Substitutions in a minibinder against a SET domain-containing protein

The target was a SET domain-containing protein from unclassified Alphaproteobacteria.

Target sequence: MSEVFRKACNQNEACVPLDWGVRTQKAVPGSSPGRGRGLFAGGHIARGEIVDRACTVFISAEQAKALDAMQPLGDFYFEHPRAKEEGLMVLGMASLCNHADQPNAHVRFVDGGPCGWVAELYALDDIPAGAEITYKYRCALWFQEVK

Starting binder sequence: GITQRPNESFEEFLERVKKFAEENDSMSIHAEDGEDIFYDKDGNEITIPIPEEERDAYLDFLKRISPITRKR

The two are predicted to dock like this:
Amino acid sequence: MSEVFRKACNQNEACVPLDWGVRTQKAVPGSSPGRGRGLFAGGHIARGEIVDRACTVFISAEQAKALDAMQPLGDFYFEHPRAKEEGLMVLGMASLCNHADQPNAHVRFVDGGPCGWVAELYALDDIPAGAEITYKYRCALWFQEVK
Amino acid sequence: GITQRPNESFEEFLERVKKFAEENDSMSIHAEDGEDIFYDKDGNEITIPIPEEERDAYLDFLKRISPITRKR
């Protein structure tokens, strides 16, 4: 198992230097009253700390258009950072976070070269243990602009 | 591109970054030590330098303008 993943990552140094260790994961799924499943701090998360790193699956423009009509999958992918008609399916904790207008977290993307785009969920504030981890969805803003 | 002007405060610069993001339907992509990255409408990379002393102000700014491109 380890040698298969080692070979896949060793083609480009960009994917190896990222800290993929699970000890940096402080996120716990849980119930968010009135909002279904959410993501919560398992312990105190420092401002600027990376909560989760996740690989992504590329979604072509044609696939994204098809996915927009498919629930629930169409609700979980992100717009591609370089081309809004394309997408990234984030295989990690960022996909579980609920929206807040005053968020305490942000999702950023790292170009991992041969490893593809990597999503990093990180804190904009100190987040106390037990608090919900939230970020601001673009989809709600997008619907308001489409008339 | 967008760069901070010599006589411009960091807060004034951030207001221009916000306007850029709105005009290009863009978001913060890669906020890391010392810089962030946005893309313009054509896919060109726009680098935003973030001095260490301005990092807290920048993270507060991201709360105000961080529309995450998630289809929900």
């Amino acid at each position: 198992m380890s040698e298969v993943f080692r070979k896949a990552c060793n083609q480009n140094e960009a994917c190896v230097p990222l800290d993929w260790g699970v000890r940096t994961q402080k996120a716990v799924p849980g119930s968010s009253p009135g909002r279904g499943r959410g993501l919560f701090a398992g312990g105190h998360i420092a401002r600027g700390e990376i909560v989760d790193r996740a690989c992504t699956v590329f979604i072509s423009a044609e696939q994204a258009k098809a996915l927009d009509a498919m629930q629930p999958l169409g609700d979980f992918y992100f717009e591609h950072p370089r081309a809004k008609e394309e997408g990234l399916m984030v295989l990690g904790m960022a996909s579980l976070c609920n929206h807040a207008d005053q968020p305490n977290a942000h999702v950023r993307f790292v170009d991992g070269g041969p490893c593809g785009w990597v999503a990093e969920l990180y804190a904009l504030d100190d987040i106390p243990a037990g608090a919900e981890i939230t970020y601001k969805y673009r989809c709600a803003l997008w619907f308001q602009e489409v008339k | 591109g967008i760069t901070q002007r010599p006589n411009e405060s960091f807060e004034e610069f951030l207001e221009r970054v916000k306007k850029f993001a709105e005009e290009n339907d863009s978001m913060s992509i890669h906020a890391e030590d010392g810089e962030d990255i946005f893309y313009d409408k054509d896919g060109n990379e726009i680098t935003i330098p973030i001095p260490e002393e301005e990092r807290d102000a920048y993270l507060d700014f991201l709360k105000r303008i961080s529309p995450i491109t998630r289809k929900r």

All structures were model-generated, and all effects on binding were predicted from them rather than measured.

Variant 1. For L62I+I68D+R72E, predicted binding went down. The substitutions changed the branching of a leucine in the binder's second helix and put two acids in its C-terminal tail. Neither the start nor the variant could be placed reliably on the target, so contacts offered no explanation. The start remained the running best.

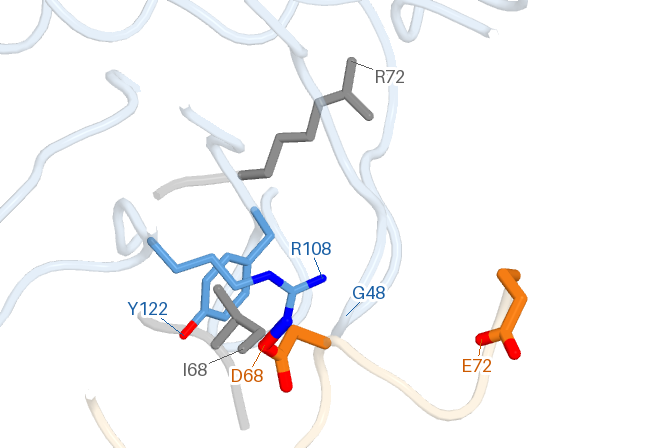
I68D and R72E near target G48, R108 and Y122, with the old binder laid onto the new pose (old side chains gray, new ones orange, target residues blue). In every panel, a dashed line is a polar contact in that particular model; only those that persist from model to model count as bonds in the text.

Variant 2. R55N+T69H+K71I gave a looser predicted binder than the running best. Helix 2 and the tail each lost a positive charge, and a tail threonine became a bulkier histidine. With no dependable pose for either design, the cause was unclear, and the start was retained.

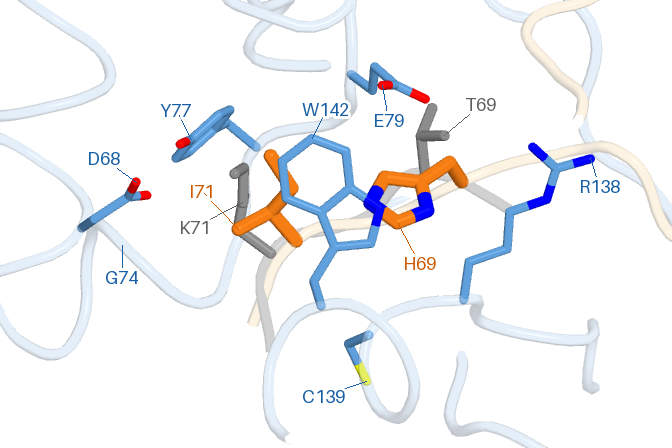
T69H and K71I with target D68, Y77, E79 and R138.

Variant 3. S66P+I68P, in the binder's tail, was predicted to favor binding. A well-defined pose emerged, with binder P66 against target K136 and R138, and binder P68 against target F109. The new prolines flanked the existing P67 and may have stiffened the tail into a shape that fitted the target, although their contributions were not separated. This variant became the running best.

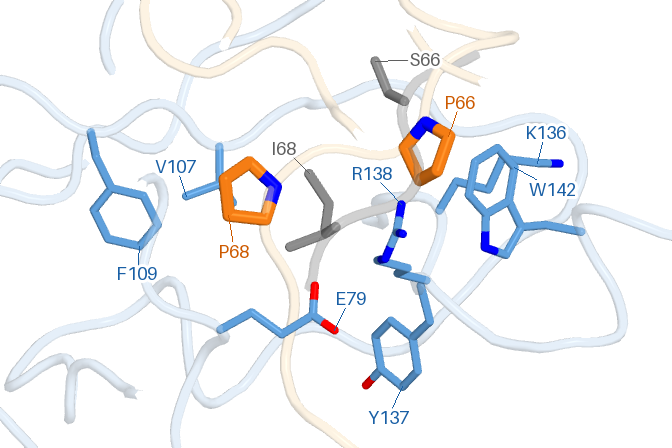
S66P and I68P with target F109, K136, Y137 and R138.

Variant 4. R70E+K71L seemed to hurt modelled binding. Binder R70 had lain against target F76, F78 and Y137, hydrogen bonding to Y137 and the S95 backbone, while binder K71 had paired its backbone with target Y77. The variant had no reliable pose and was discarded. Glutamate may be a poor replacement for a long hydrogen-bond donor among aromatic rings.

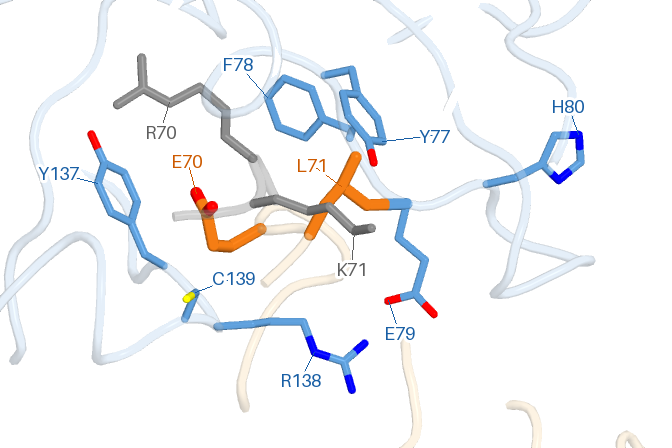
R70E and K71L with target Y77, F78, E79 and Y137.

Variant 5. With G43A+D56H+K71R, predicted binding fell sharply. Binder D56 in helix 2 had formed a salt bridge with target R47, binder K71 had contacted target Y77, and binder G43 in strand 3 had no steady partner. The pose became uncertain, plausibly in part because histidine could not supply the negative charge. None of the substitutions was kept.

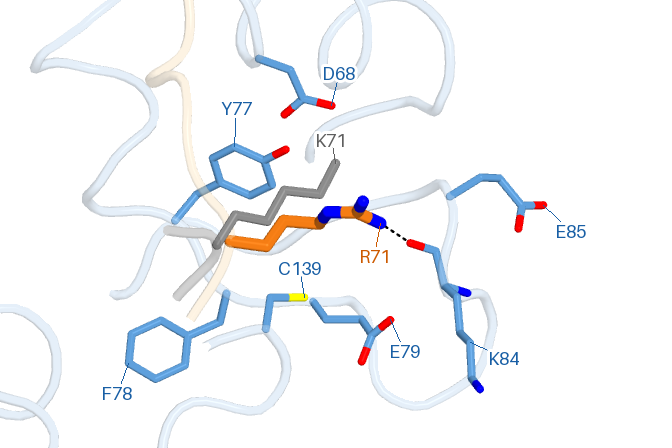
K71R with target D68, Y77, E79 and K84.

Variant 6. E32R+L62G+P67I produced a much looser predicted binder and was dropped. Binder L62 had nestled against target H106, Y122 and L124, and binder P67 against target H106, V107 and Y135. Binder E32 in strand 1 had made no lasting contact. Glycine removes side-chain packing and tends to destabilize helices, which may partly explain why no clear pose remained.

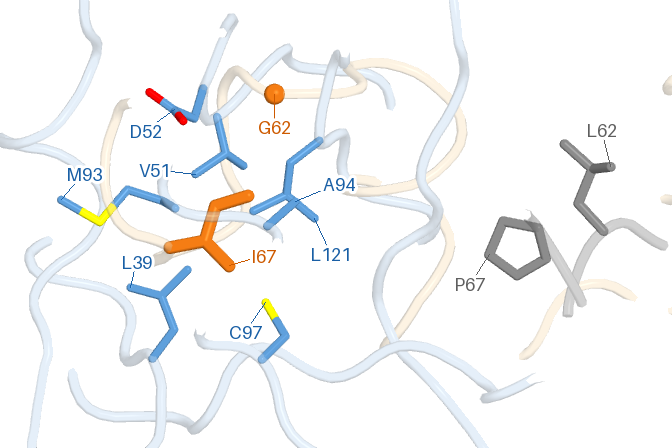
P67I and L62G, laid onto the earlier design's pose, with target L39, V51, M93 and L121.

Variant 7. Y39L+L59I had a roughly neutral influence on predicted binding. In strand 2, binder L39 kept the tyrosine's contact with target R82 but lost P81. In helix 2, binder I59 met target R47 and L124 as leucine had. Elsewhere, binder I29 gained target R82, while binder K63 and P67 lost target P103 and Y135, respectively. The changes may have balanced out, and the running best stayed unchanged.

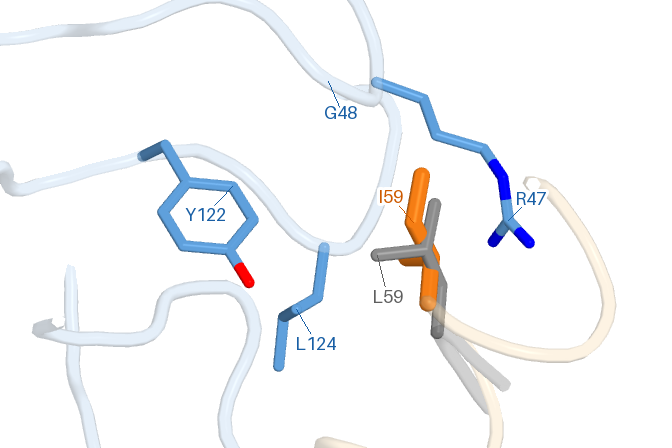
L59I with target R47, G48, Y122 and L124.

Variant 8. D25E+P66S appeared to hurt computed binding badly. Binder D25, in a loop, had formed a salt bridge with target R138, and binder P66 had rested on target K136 and R138. The variant lacked a settled pose and was set aside. Restoring serine probably made the tail more flexible, although the longer acid could also have contributed.

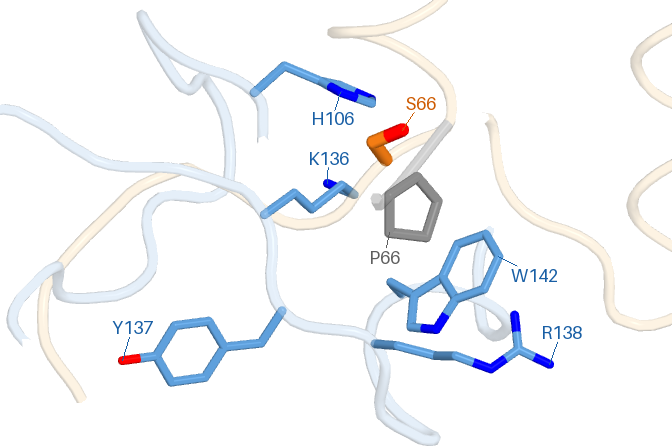
P66S, laid onto the earlier design's pose, with target K136, Y137 and R138.

Variant 9. For Y39M+L62R, predicted binding was far lower. Binder Y39 had covered target P81 and R82, and binder L62 had occupied the target patch of H106, Y122 and L124. No trustworthy pose remained. Since variant 7 had tolerated losing the tyrosine, a charged arginine on that largely nonpolar patch was the likelier cause. The running best stood.

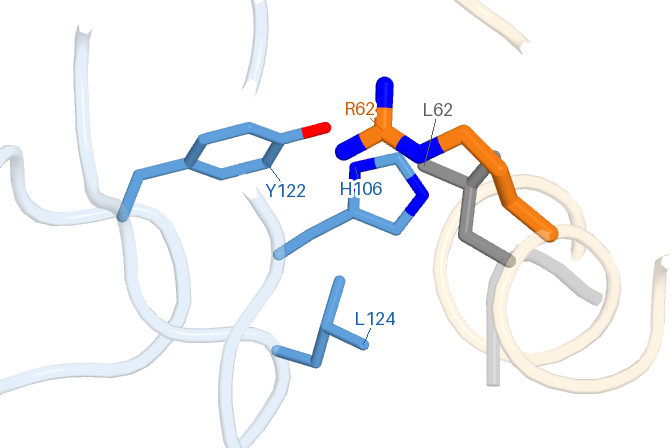
L62R, laid onto the earlier design's pose, with target H106, Y122 and L124.

Variant 10. S28N+D60F+T69L was modelled as a much looser binder and was not kept. Binder S28 had only grazed target H106, but binder D60 had formed a salt bridge with target R47. Binder T69 had contacted target Y135 and Y137 and hydrogen bonded to the E79 and R138 backbones. Replacing these polar residues with larger hydrophobic ones may have unsettled the pose, which became indeterminate.

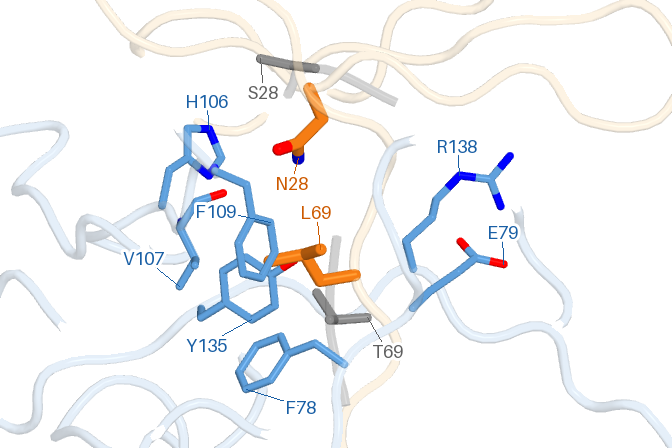
T69L and S28N with target E79, H106, Y135 and R138.

Variant 11. L62V+K71L strongly disfavored predicted binding and was rejected. Without a reliable pose, neither the packing of binder position 62 nor the pairing of binder position 71 with target Y77 could be confirmed. Valine is shorter than leucine and less suited to helices, so it may have fitted poorly against target Y122 and L124. K71L, however, had also accompanied the loss in variant 4.

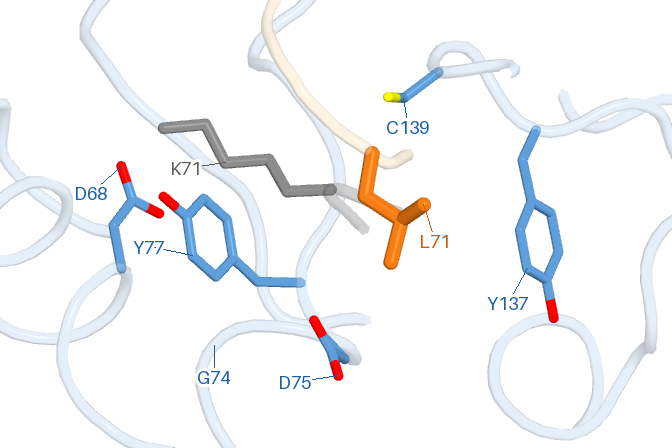
K71L with target D68, G74, Y77 and Y137.

Variant 12. S26E+A31I seemed to weaken modelled binding. Binder S26, in a loop, had only brushed target K84 and R138, and binder A31 in strand 1 had no consistent contact. These sparse contacts did not explain why the pose became uncertain. The running best was retained.

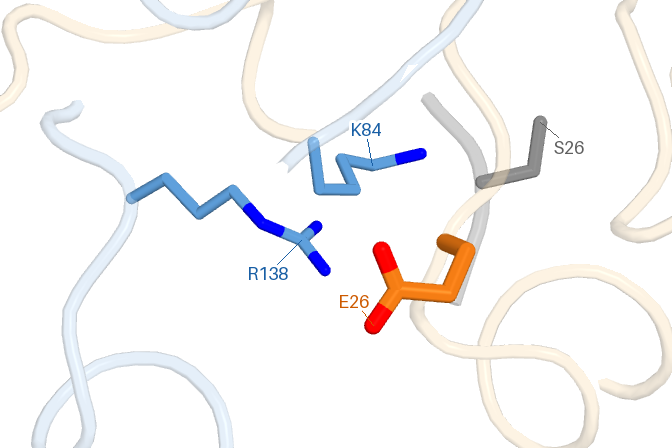
S26E, laid onto the earlier design's pose, with target K84 and R138.

Variant 13. With P66V+P68K, predicted binding dropped steeply. The variant removed both prolines introduced in variant 3, which had contacted target K136, R138 and F109, and it could no longer be placed with confidence. This was consistent with a benefit from a stiff tail but did not show which proline mattered. Neither substitution was carried forward.

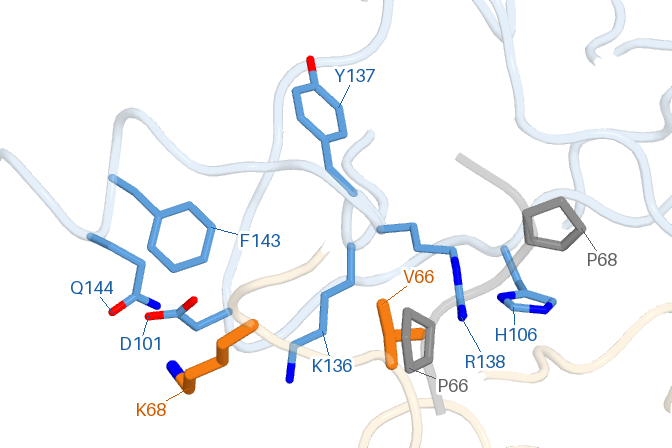
P66V and P68K with target H106, K136, Y137 and R138.

Variant 14. K18E+S26Q+P68R gave a tighter predicted binder than the running best. Binder position 68 traded its contact with target F109 for packing and a salt bridge with target E79, despite the like charge of target R138 nearby. Binder Q26 only skimmed target R138, and binder E18 in helix 1 had no steady contact.

Elsewhere, binder S28, H30 and A31 gained packing on target P81, W117 and R108, respectively, while binder I29, T69 and R70 lost interactions with target P81, R138 and Y137. The salt bridge was a plausible but unisolated source of the gain, and proline at binder position 68 was evidently dispensable. All three substitutions were carried forward.

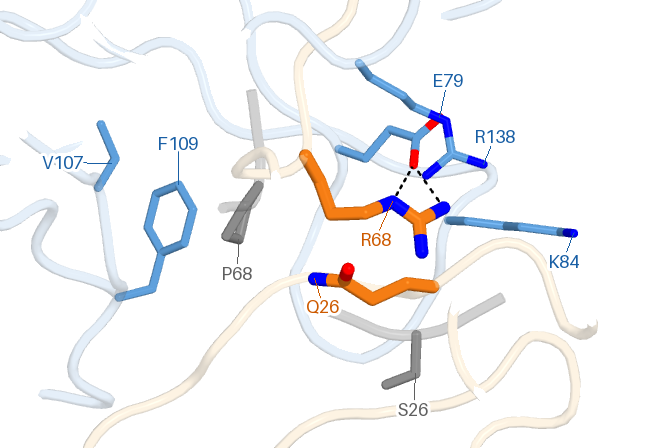
P68R and S26Q with target E79, K84, F109 and R138.

Variant 15. M27Q+L62I+R70E was predicted to disfavor binding strongly and was discarded. Binder R70 had by now formed salt bridges with target D68 and E79 and hydrogen bonds with target Y77, so glutamate would probably have been repelled there. Isoleucine may also have disturbed the fit of binder position 62, whereas loop residue M27 had no steady contact to lose. No dependable pose was found.

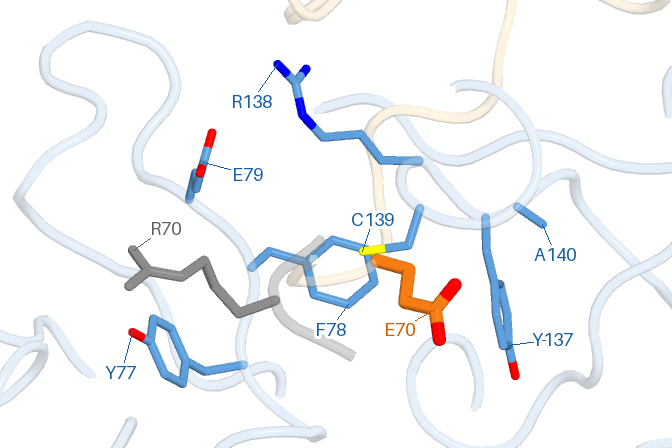
R70E, laid onto the earlier design's pose, with target Y77, F78, E79 and Y137.

Variant 16. For A31V+P66F, predicted binding was much reduced, and the pose was unresolved. Binder A31 had touched target R108 and paired its backbone with target F109, while binder P66 had sat against target K136, Y137 and R138. Valine may have crowded the backbone pairing, and phenylalanine lacked proline's backbone constraint. The running best was unchanged.

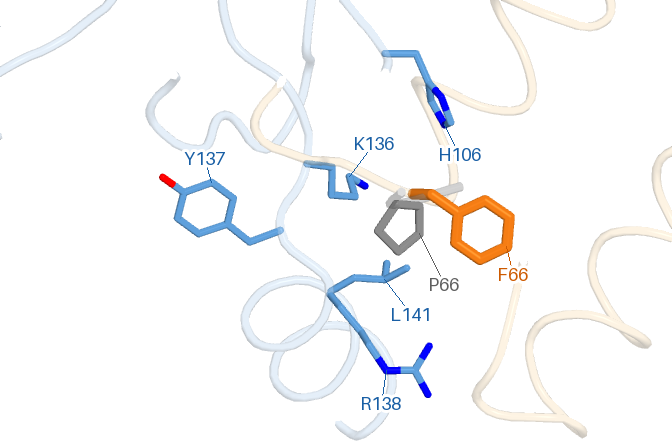
P66F, laid onto the earlier design's pose, with target K136, Y137 and R138.

Variant 17. D56E+K63A, both in helix 2, yielded a far looser predicted binder with no clear pose. Binder D56 had paired with target R47. Binder K63 had formed a salt bridge with target D125 and lain along P103 and L124. Alanine offered neither that charge nor that reach, and the longer glutamate may have misaligned the other pairing. The variant was dropped.

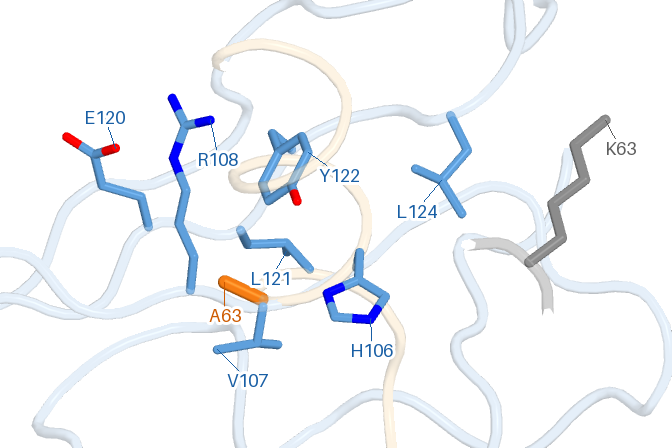
K63A, laid onto the earlier design's pose, with target H106, Y122 and L124.

Variant 18. L59M+P66I appeared to damage computed binding severely and was not adopted. Binder L59 had contacted target R47 and L124, and binder P66 target K136 to R138, but the variant's placement was uncertain. Position 59 had accepted another hydrophobic residue in variant 7, whereas every replacement of P66 had accompanied a large loss, making the missing proline the likelier cause.

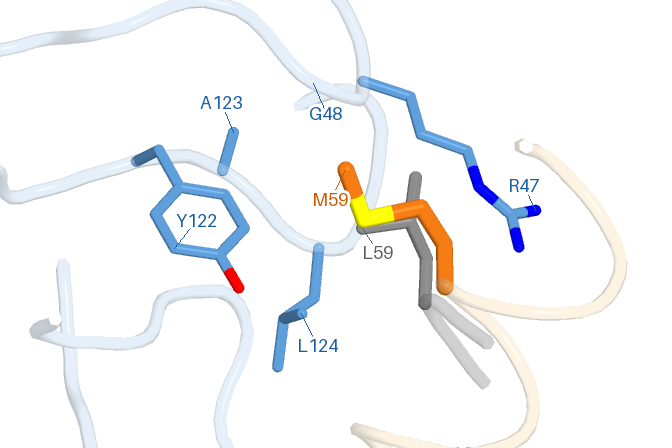
L59M with target R47, G48, Y122 and L124.

Variant 19. T47V+K71F strongly favored predicted binding. Binder K71 had contacted target Y137 and hydrogen bonded to the S95 backbone, whereas binder F71 lay against target D68 and G74. A flat ring may suit the backbone exposed at a glycine, which would fit the lack of gains in variants carrying isoleucine, leucine or arginine here.

Binder position 47 in strand 3 made no steady contact before or after, although an indirect effect of valine could not be excluded. Binder M27 also gained packing on target K84, and binder R68 on target R138, while approaching the like charge of K84. Both substitutions were kept.

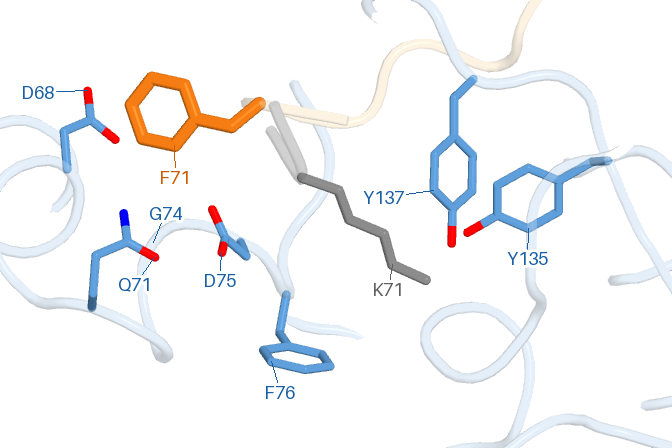
K71F with target D68, G74, D75 and Y137.

The overall best design was variant 19, which carried K18E+S26Q+T47V+S66P+I68R+K71F relative to the start. It was predicted to bind far better than the start, through a confidently modelled interface.

Final binder sequence: GITQRPNESFEEFLERVEKFAEENDQMSIHAEDGEDIFYDKDGNEIVIPIPEEERDAYLDFLKRIPPRTRFR

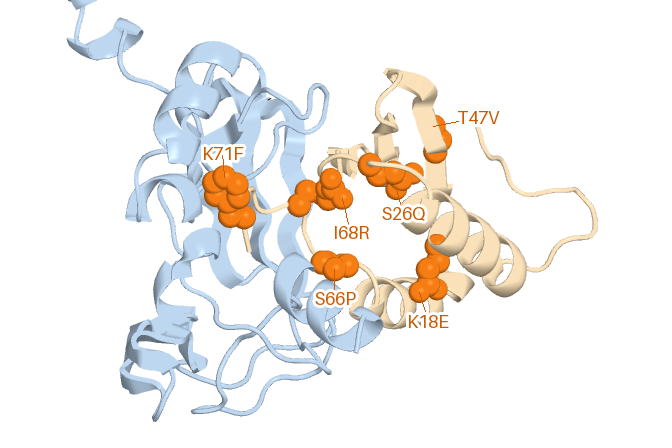
The whole final complex, with the target pale blue, the binder pale orange and side chains that differ from the start as orange spheres.

The predictions favored a binder tail that began rigidly and continued with basic and aromatic side chains. Binder P66 and P67 lay against target H106, V107 and Y135 to R138, and the small T69 fitted against target F78 and Y135. Binder R68 and R70 formed salt bridges with target E79 and D68, respectively, and backbone hydrogen bonds with E79 and Y77. Binder F71 covered target D68 and G74, and binder R72 hydrogen bonded to target D75, S95 and Y137.

In helix 2, the predictions favored leucine at binder position 62 against target H106, Y122 and L124, with leucine or isoleucine at 59. Complementary charges bordered this patch, with binder D56 and D60 facing target R47 and binder K63 facing target D125. Binder I29 and a small A31 paired their backbones with target F109, binder M27 and Y39 covered target P81 and R82, and binder D25 formed a salt bridge with target K84.

The predictions disfavored variants that replaced binder P66, P67 or L62, put acids in the tail, enlarged A31 or T69, or altered the salt-bridging residues of helix 2. Because every variant combined substitutions, these preferences for individual positions remained inferences.